The target is a DUF2922 domain-containing protein from Bacillaceae: MSKYKINYFFEKEFSVSRPIEVESISEAIQDAKDQEGMIEFTGDDGVFYRFDTKDIKLVTITEA

The starting binder is a nanobody, numbered sequentially along its chain: QVQLQESGGGLVQAGGSLRLSCAASGRGASRYNMAWFRQTPGKEREFVAAIHASVSIELYADSVKGRLTISRGNAKNTVSLQMNVLKPDDTAVYYCAAMRPFDIKRPDYWGQGTQVTVSS

Computed backbone of the complex, before any changes:
């Protein structure tokens, strides 16, 4: 298992990172592509995030 | 320059529901991100929930997720906090806050607060 971050970018220079643990970057990419509707998770900062995939302008994946 | 006024506080029994509202006024009030904080006597003010001014982004303290819901009204200068399945531990003064940028550690303006009391 390797640790990755899915980084979501929105208008007005706001961004959020979702930590994930998967076997490969290909699995992280698939996870990001499979998401629809509302995304919910607790970030590394202990804050619970909720947002609509329709508002996302860019998604990137980086190694954690 | 932004003025905030809370309403909707009161006494409610455990397990009950309450809806708080906050109206923001002043120049550019609708462009501010909005949040709710709460404070009990003898403790620091703690973050409860926040909502972004222009996109559908909501933040919650982990202790309240699933029970408390922040939303904006039809006019973007109003925010509400729907509080369900209330517990005595939710008893606090609830403060509305406004902020730019979207940083819950650095609110720019505060309301006067509204008391919520949850009895068993």
């Amino acid at each position: 298992m390797s640790k990755y971050k899915i980084n979501y970018f929105f208008e007005k220079e706001f961004s959020v990172s979702r930590p994930i643990e998967v076997e490969s970057i290909s699995e992280a990419i698939q996870d990001a592509k499979d998401q629809e509707g509302m995304i919910e998770f607790t970030g590394d900062d202990g804050v619970f995030y909720r947002f609509d995939t329709k508002d996302i302008k860019l998604v990137t994946i980086t190694e954690a | 320059q932004v003025q905030l006024q809370e309403s909707g506080g009161g006494l409610v029994q455990a397990g009950g529901s309450l809806r708080l509202s906050c109206a923001a006024s002043g120049r550019g009030a609708s462009r501010y991100n909005m949040a709710w904080f709460r404070q009990t006597p003898g403790k620091e003010r703690e973050f409860v929930a926040a909502i972004h001014a222009s996109v559908s982004i909501e933040l919650y303290a982990d202790s309240v997720k699933g029970r408390l819901t922040i939303s904006r009204g039809n006019a973007k200068n109003t925010v509400s906090l729907q509080m369900n399945v209330l517990k005595p531990d939710d008893t606090a003064v609830y403060y509305c806050a406004a902020m730019r940028p979207f940083d819950i550690k650095r609110p720019d303006y505060w309301g006067q607060g509204t008391q919520v009391t949850v009895s068993s």

All structures and binding effects described here are predicted by computation, and none is measured in the laboratory.

With S54T+S56K+E58D+F102Y, the binder likely ranks below the starting sequence, which serves as the template until a design improves on it. In CDR2, the binder's S56 hydrogen bonds to target D52 and D55, whereas K56 only grazes them. The shorter D58 keeps the salt bridge to target R50, and T54 and Y102 behave like their predecessors. The lost bonds at position 56 are a plausible cause, though no swap is tested alone.

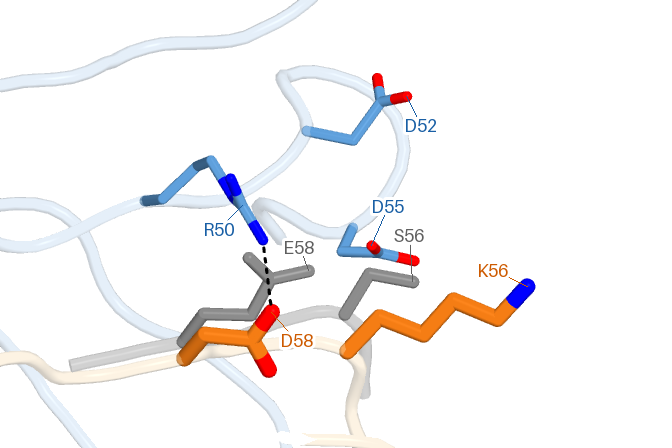
E58D and S56K beside target R50, D52 and D55, with old side chains gray, new ones orange and target residues blue. Here and below, any dashes link polar atoms that lie close in one sampled model; the description keeps to bonds found in a majority of the models.

The L59Y variant is predicted to underperform the template in binding. Tyrosine rests against target V47 and Y49 just as leucine does, and the binder's H52 gains contact with target F14. However, binder V55 and S56 each lose an interaction with target D55, suggesting that the larger ring fits only by shifting the loop.

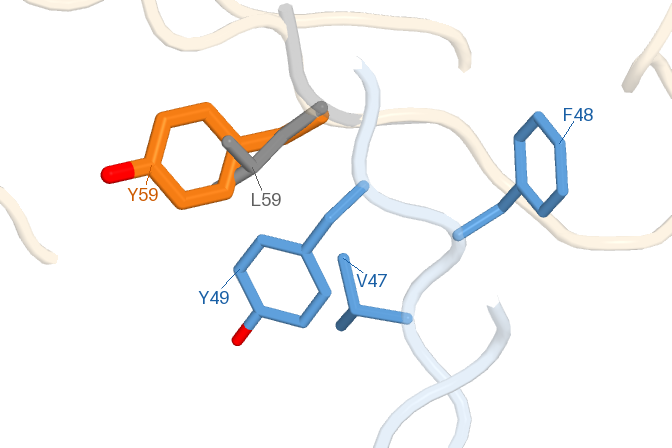
L59Y beside target V47, F48 and Y49.

For I57E+I104Y, predicted affinity is greatly diminished. The binder's I57 lies against an aromatic patch formed by target F10, F14 and F51, while its I104, in CDR3, only brushes target V47. The variant has no reliable bound structure to inspect, but placing a carboxylate among three phenylalanines would probably be costly.

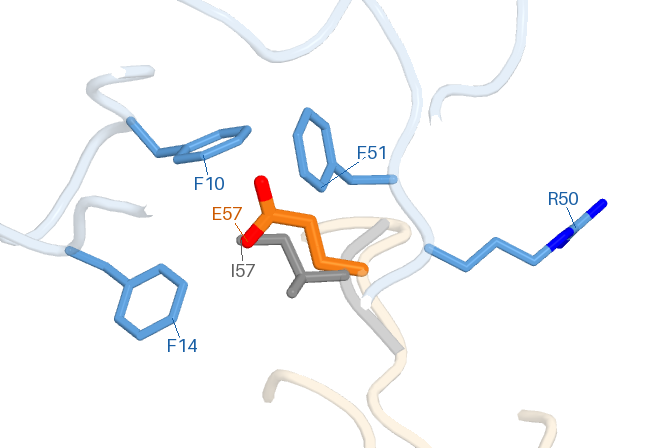
I57E laid onto the template's pose, with target F10, F14, R50 and F51.

S54L+S56G+I57K+L59R sends predicted binding sharply downward, and the binder's placement becomes uncertain. Positive charges replace both I57 and L59, which cover hydrophobic target surface in the template, and glycine may loosen the loop. Any of these could contribute.

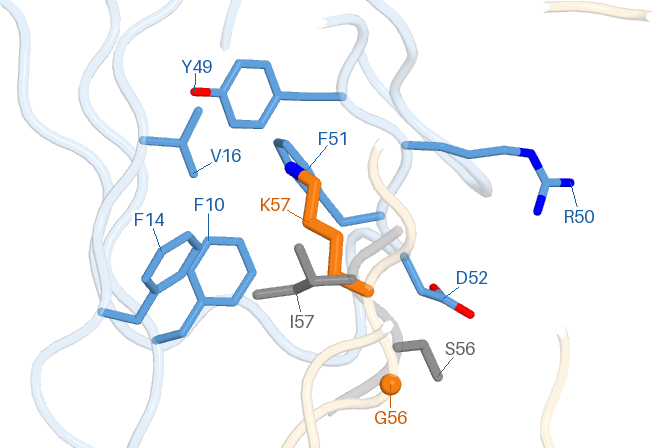
I57K and S56G laid onto the template's pose, with target F10, F14, V16, Y49, R50, F51 and D52.

The computed outcome of S54I+L59T is a large loss of engagement, with no dependable pose. The binder's S54 makes only glancing contact with target K12, so suspicion falls more on position 59. Threonine is shorter and more polar than leucine and probably covers target V47 and Y49 poorly.

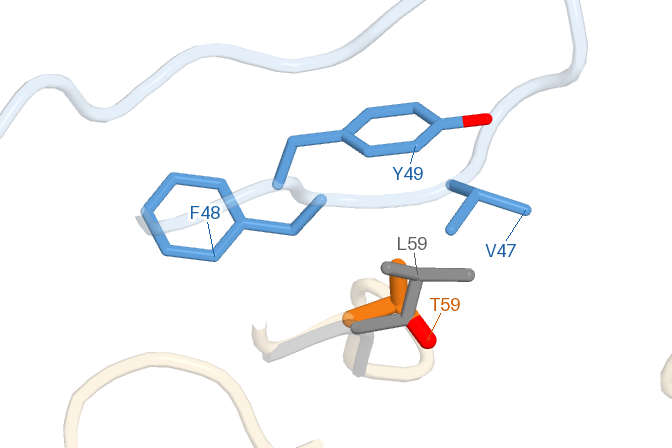
L59T beside target V47, F48 and Y49.

Carrying V55Q+L59F, the binder is expected to bind far less readily. In the template, V55 leans on target D55 and L59 on target V47 and Y49, but their replacements cannot be placed with confidence. Phenylalanine preserves hydrophobicity, so this result, like L59Y, hints that shape matters at position 59, although V55Q may share the blame.

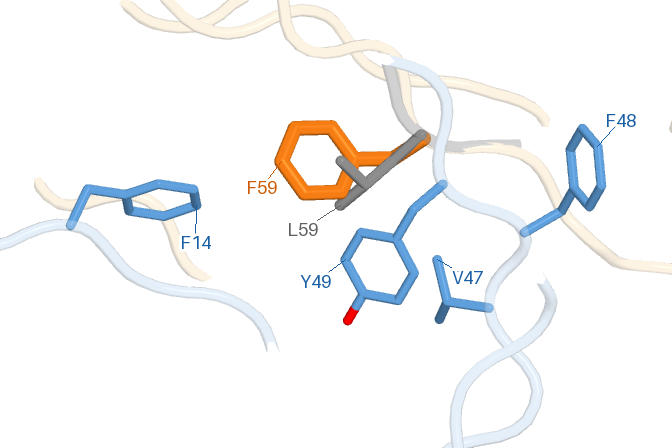
L59F beside target F14, V47, F48 and Y49.

With S56D+I57A, predicted binding ranks alongside that of the template, which stays in place. The binder's D56 keeps the backbone hydrogen bonds and adds a salt bridge to target K54, but sits near the like charges of target D52 and D55. A57 reaches target F14 and F51 but not F10, while binder H52 and V55 gain contact with F14. Gains and losses appear to cancel.

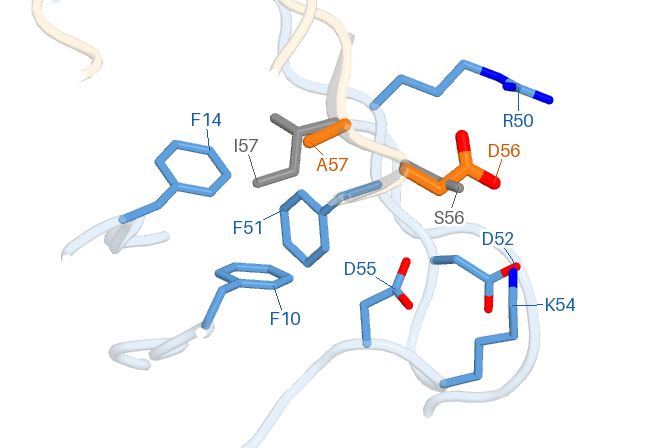
S56D and I57A beside target F10, F14, R50, F51, D52, K54 and D55.

The E58Y variant outperforms the template in predicted binding and becomes the new template. Tyrosine gives up the salt bridge to target R50 while keeping the packing and the backbone hydrogen bond with that residue. One reading is that the ion pair does not repay the cost of drawing glutamate partly out of water.

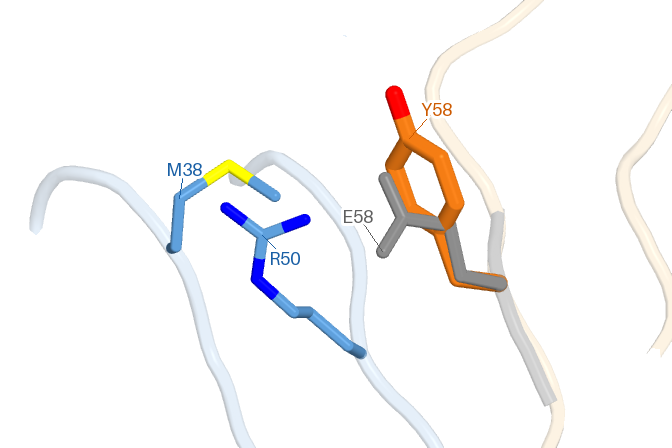
E58Y beside target M38 and R50.

For L59R, computed affinity falls far below the template's. Leucine's contact with target V47 and Y49 gives way to a complex with no trustworthy arrangement. This single swap isolates position 59, where a long, charged side chain seems ill suited to the nonpolar surface opposite.

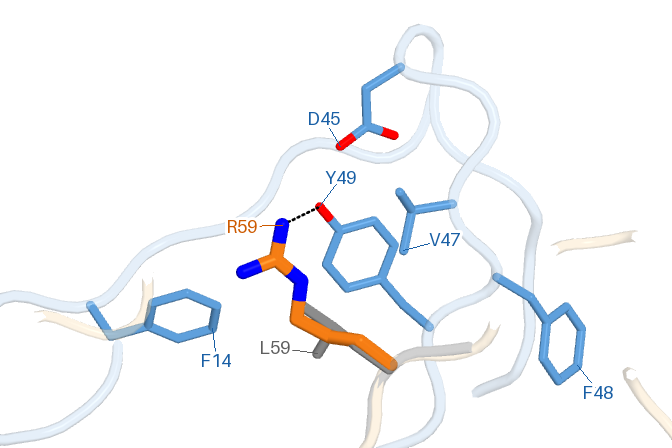
L59R beside target F14, D45, V47, F48 and Y49.

Under V55K+S56R+I57Q+I104F, predicted binding moves steeply downward, and no convincing pose emerges. Positive charges at binder positions 55 and 56 might seem to complement nearby target D52 and D55. Yet bulky residues could disturb the backbone bonds there, and glutamine brings a polar amide to the aromatic patch. These effects cannot be separated from each other or from I104F.

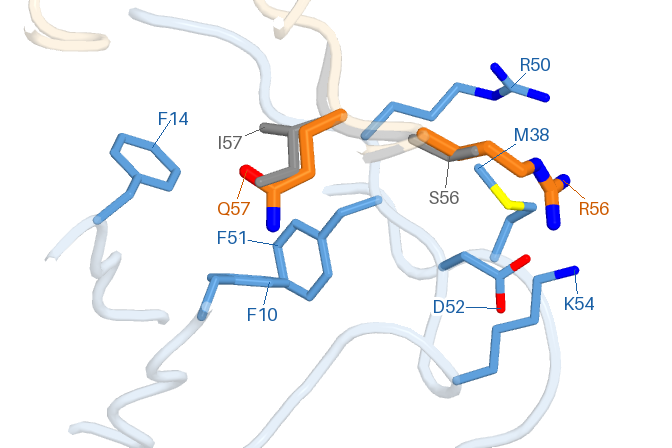
S56R and I57Q laid onto the template's pose, with target F10, F14, M38, R50, F51, D52 and K54.

The predicted outcome of V55L+S56N+I57M+Y58Q is improved engagement, and all four swaps enter the template. L55 keeps valine's contact with target D55 and extends to target F10 and F14. N56 retains the backbone bonds, adds a hydrogen bond to target D52, and nestles against both that residue and target M38. Flexible M57 covers the same three phenylalanines as isoleucine, while Q58 trades packing on target R50 for an additional hydrogen bond to it. The loop appears to fit more fully, but the credit belongs to the group.

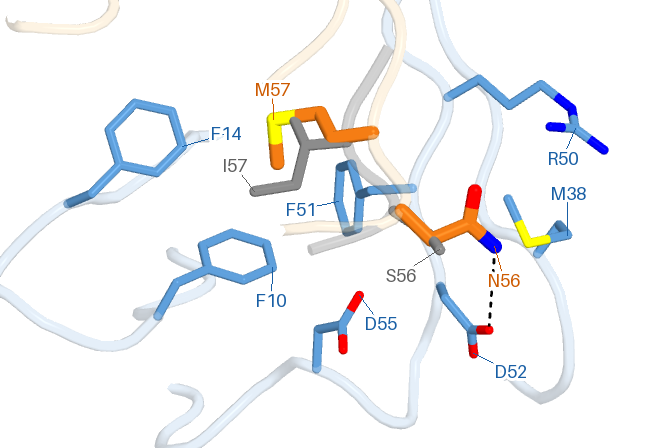
S56N and I57M beside target F10, F14, M38, R50, F51, D52 and D55.

Given H52V+Q58E, the binder is predicted to bind much less readily. V52, like histidine, scarcely meets target F14, and E58 restores the salt bridge to target R50. Farther along, the binder's D62 loses a backbone hydrogen bond to target G46. These contacts hardly explain so large a drop, though its direction agrees with the earlier benefit of replacing E58.

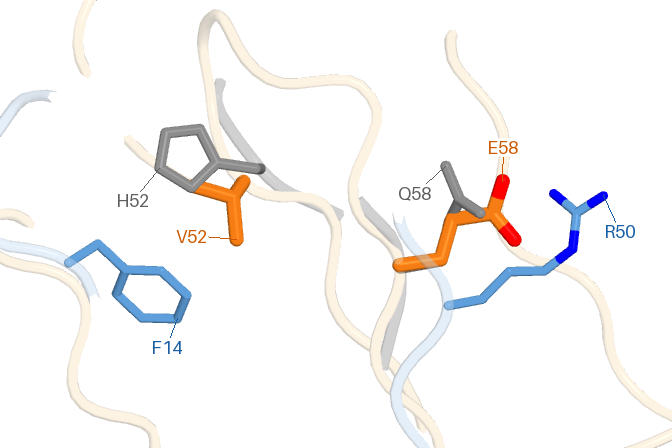
Q58E and H52V beside target F14 and R50.

With L55M+F102L, the design is expected to rank level with the template as a binder, and neither swap is kept. L102 touches target F14 as phenylalanine does, so an aromatic ring seems dispensable there. M55 loses contact with target F14, and the binder's N56 loses some interactions with target D52 and D55, at no evident net cost.

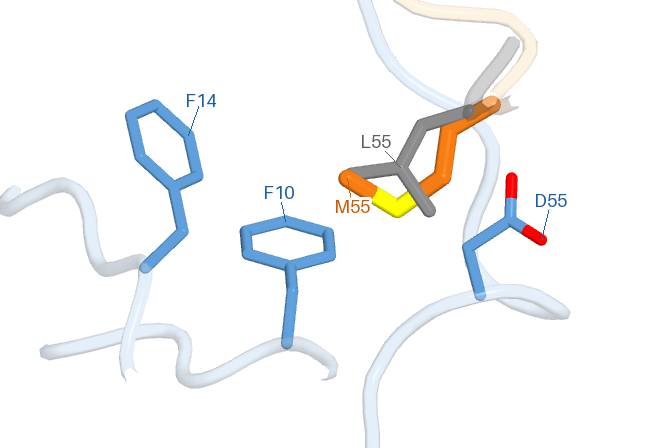
L55M beside target F10, F14 and D55.

The N56Y+Q58N+L59I+F102W variant greatly underperforms the template in modelled binding, and its pose is unresolved. Tyrosine may crowd target M38 and D52, asparagine has less reach toward target R50, and tryptophan adds bulk near target F14. Isoleucine also moves the side-chain branch at the binder's sensitive position 59. No single cause can be assigned.

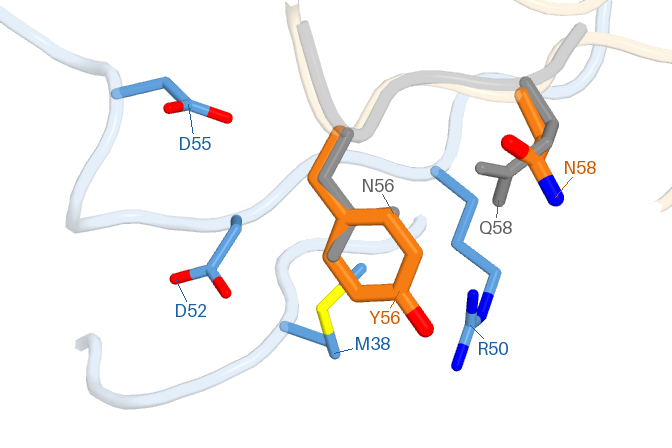
N56Y and Q58N beside target M38, R50, D52 and D55.

For L55H+L59I+F102I+I104V, predicted affinity is severely diminished, leaving no credible complex. Histidine puts a polar ring where L55 meets target F10 and F14, while the other swaps remain hydrophobic. L59I is shared with the previous design, which suggests, without proving, that even leucine's isomer fits target V47 and Y49 poorly.

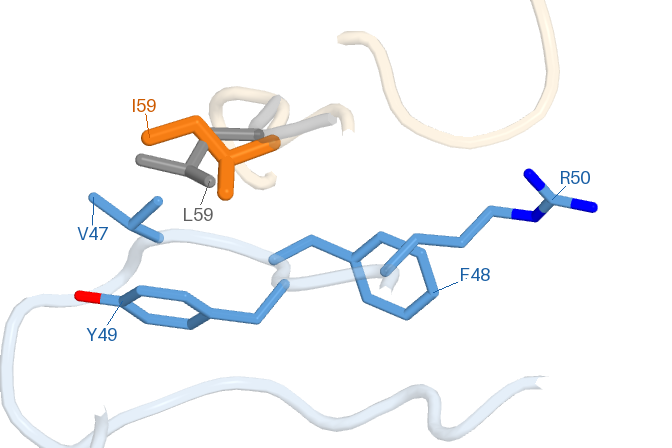
L59I laid onto the template's pose, with target V47, F48, Y49 and R50.

H52N+R100D moves predicted binding upward, and both swaps join the template. The binder's H52 only skims target F14, and none of N52, R100 or D100 holds a steady target contact. Binder L55 shifts from target F14 to E11, and N56 gives up one hydrogen bond to target D52. The contacts do not explain the gain, which may come indirectly from loop shape or overall charge.

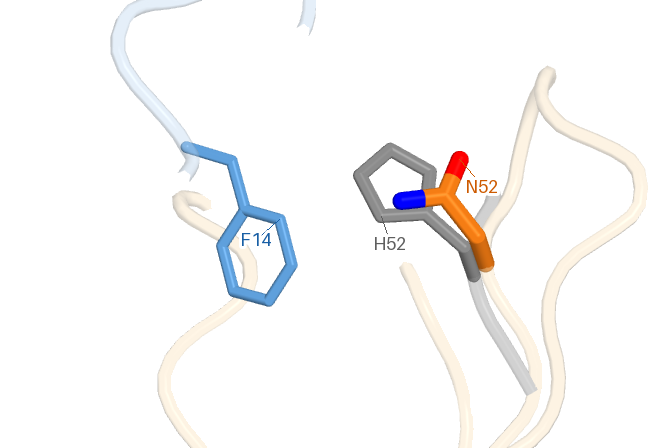
H52N beside target F14.

The modelled outcome of L55A+N56S+Q58T+I104S is a heavy loss of engagement, with no well-defined binding mode. Every swap shortens a side chain. The binder probably surrenders L55's reach to target F10 and E11, N56's packing against target M38 and D52, and Q58's side-chain bond to target R50.

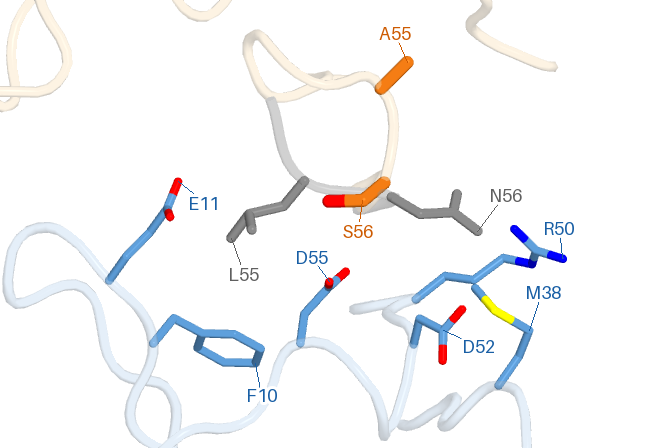
N56S and L55A laid onto the template's pose, with target F10, E11, M38, R50, D52 and D55.

Bearing N56S alone, the binder is predicted to bind far less readily. Asparagine packs against target M38 and D52 and pairs with the D52 backbone, whereas serine offers only a hydrogen bond to target D55. Binder S54 and L55 also lose hold of target E11. Serine makes the backbone pairing in the starting design, so the remodelled loop seems to have become dependent on asparagine.

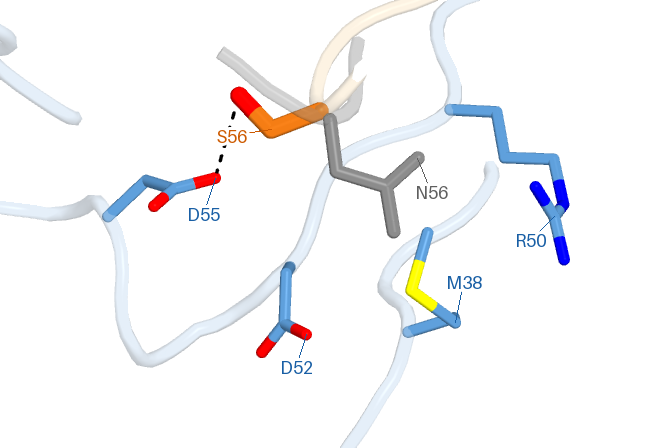
N56S beside target M38, R50, D52 and D55.

With L55I+M57V+F102L+I104V, predicted binding ranks below the template's. V57 still meets the aromatic patch and L102 still meets target F14, but I55 loses target D55 and V104 makes no lasting contact. The binder's unchanged N56 loses its packing on target M38 and its backbone bond to target D52. Flanking it with two β-branched residues may distort the loop.

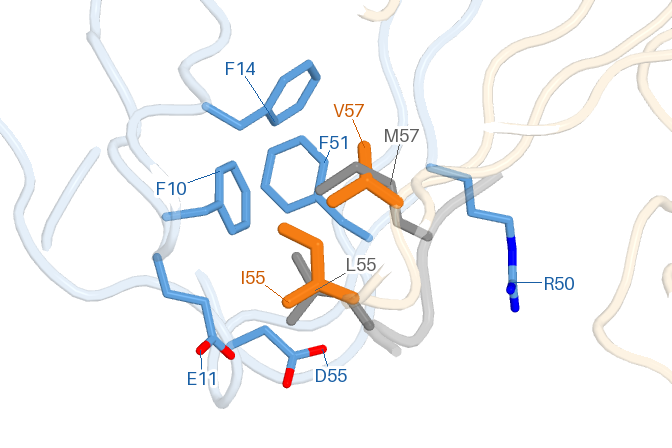
M57V and L55I beside target F10, E11, F14, R50, F51 and D55.

The best design overall carries H52N+V55L+S56N+I57M+E58Q+R100D. It has a confidently modelled interface and is predicted to bind far better than the starting nanobody.

Its sequence is: QVQLQESGGGLVQAGGSLRLSCAASGRGASRYNMAWFRQTPGKEREFVAAINASLNMQLYADSVKGRLTISRGNAKNTVSLQMNVLKPDDTAVYYCAAMDPFDIKRPDYWGQGTQVTVSS

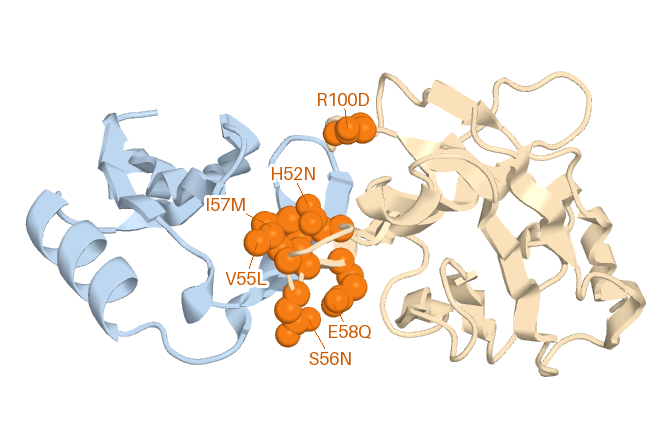
The whole final complex, with the target pale blue, the binder pale orange and side chains that differ from the start as orange spheres.

Against this target, the predictions favor a binder whose CDR2 and adjoining framework run along a target strand, with binder N56, Q58, Y60 and D62 pairing backbone to backbone with target D52, R50, F48 and G46, respectively. The clearest side-chain preferences come from single swaps. These favor leucine at binder position 59 against target V47 and Y49, asparagine at 56 in the final loop, and a neutral residue over glutamate at 58, where tyrosine helps alone and glutamine as part of a group.

Grouped swaps support leucine or methionine at binder position 55 and a nonpolar residue such as methionine at 57, facing target F10, F14 and F51. They also support phenylalanine or leucine at binder position 102, and the binder pair N52 and D100. The predictions disfavor replacing L59, placing charged or polar residues at 57, shrinking N56 to serine, and choosing a residue merely because it can form a salt bridge with target R50.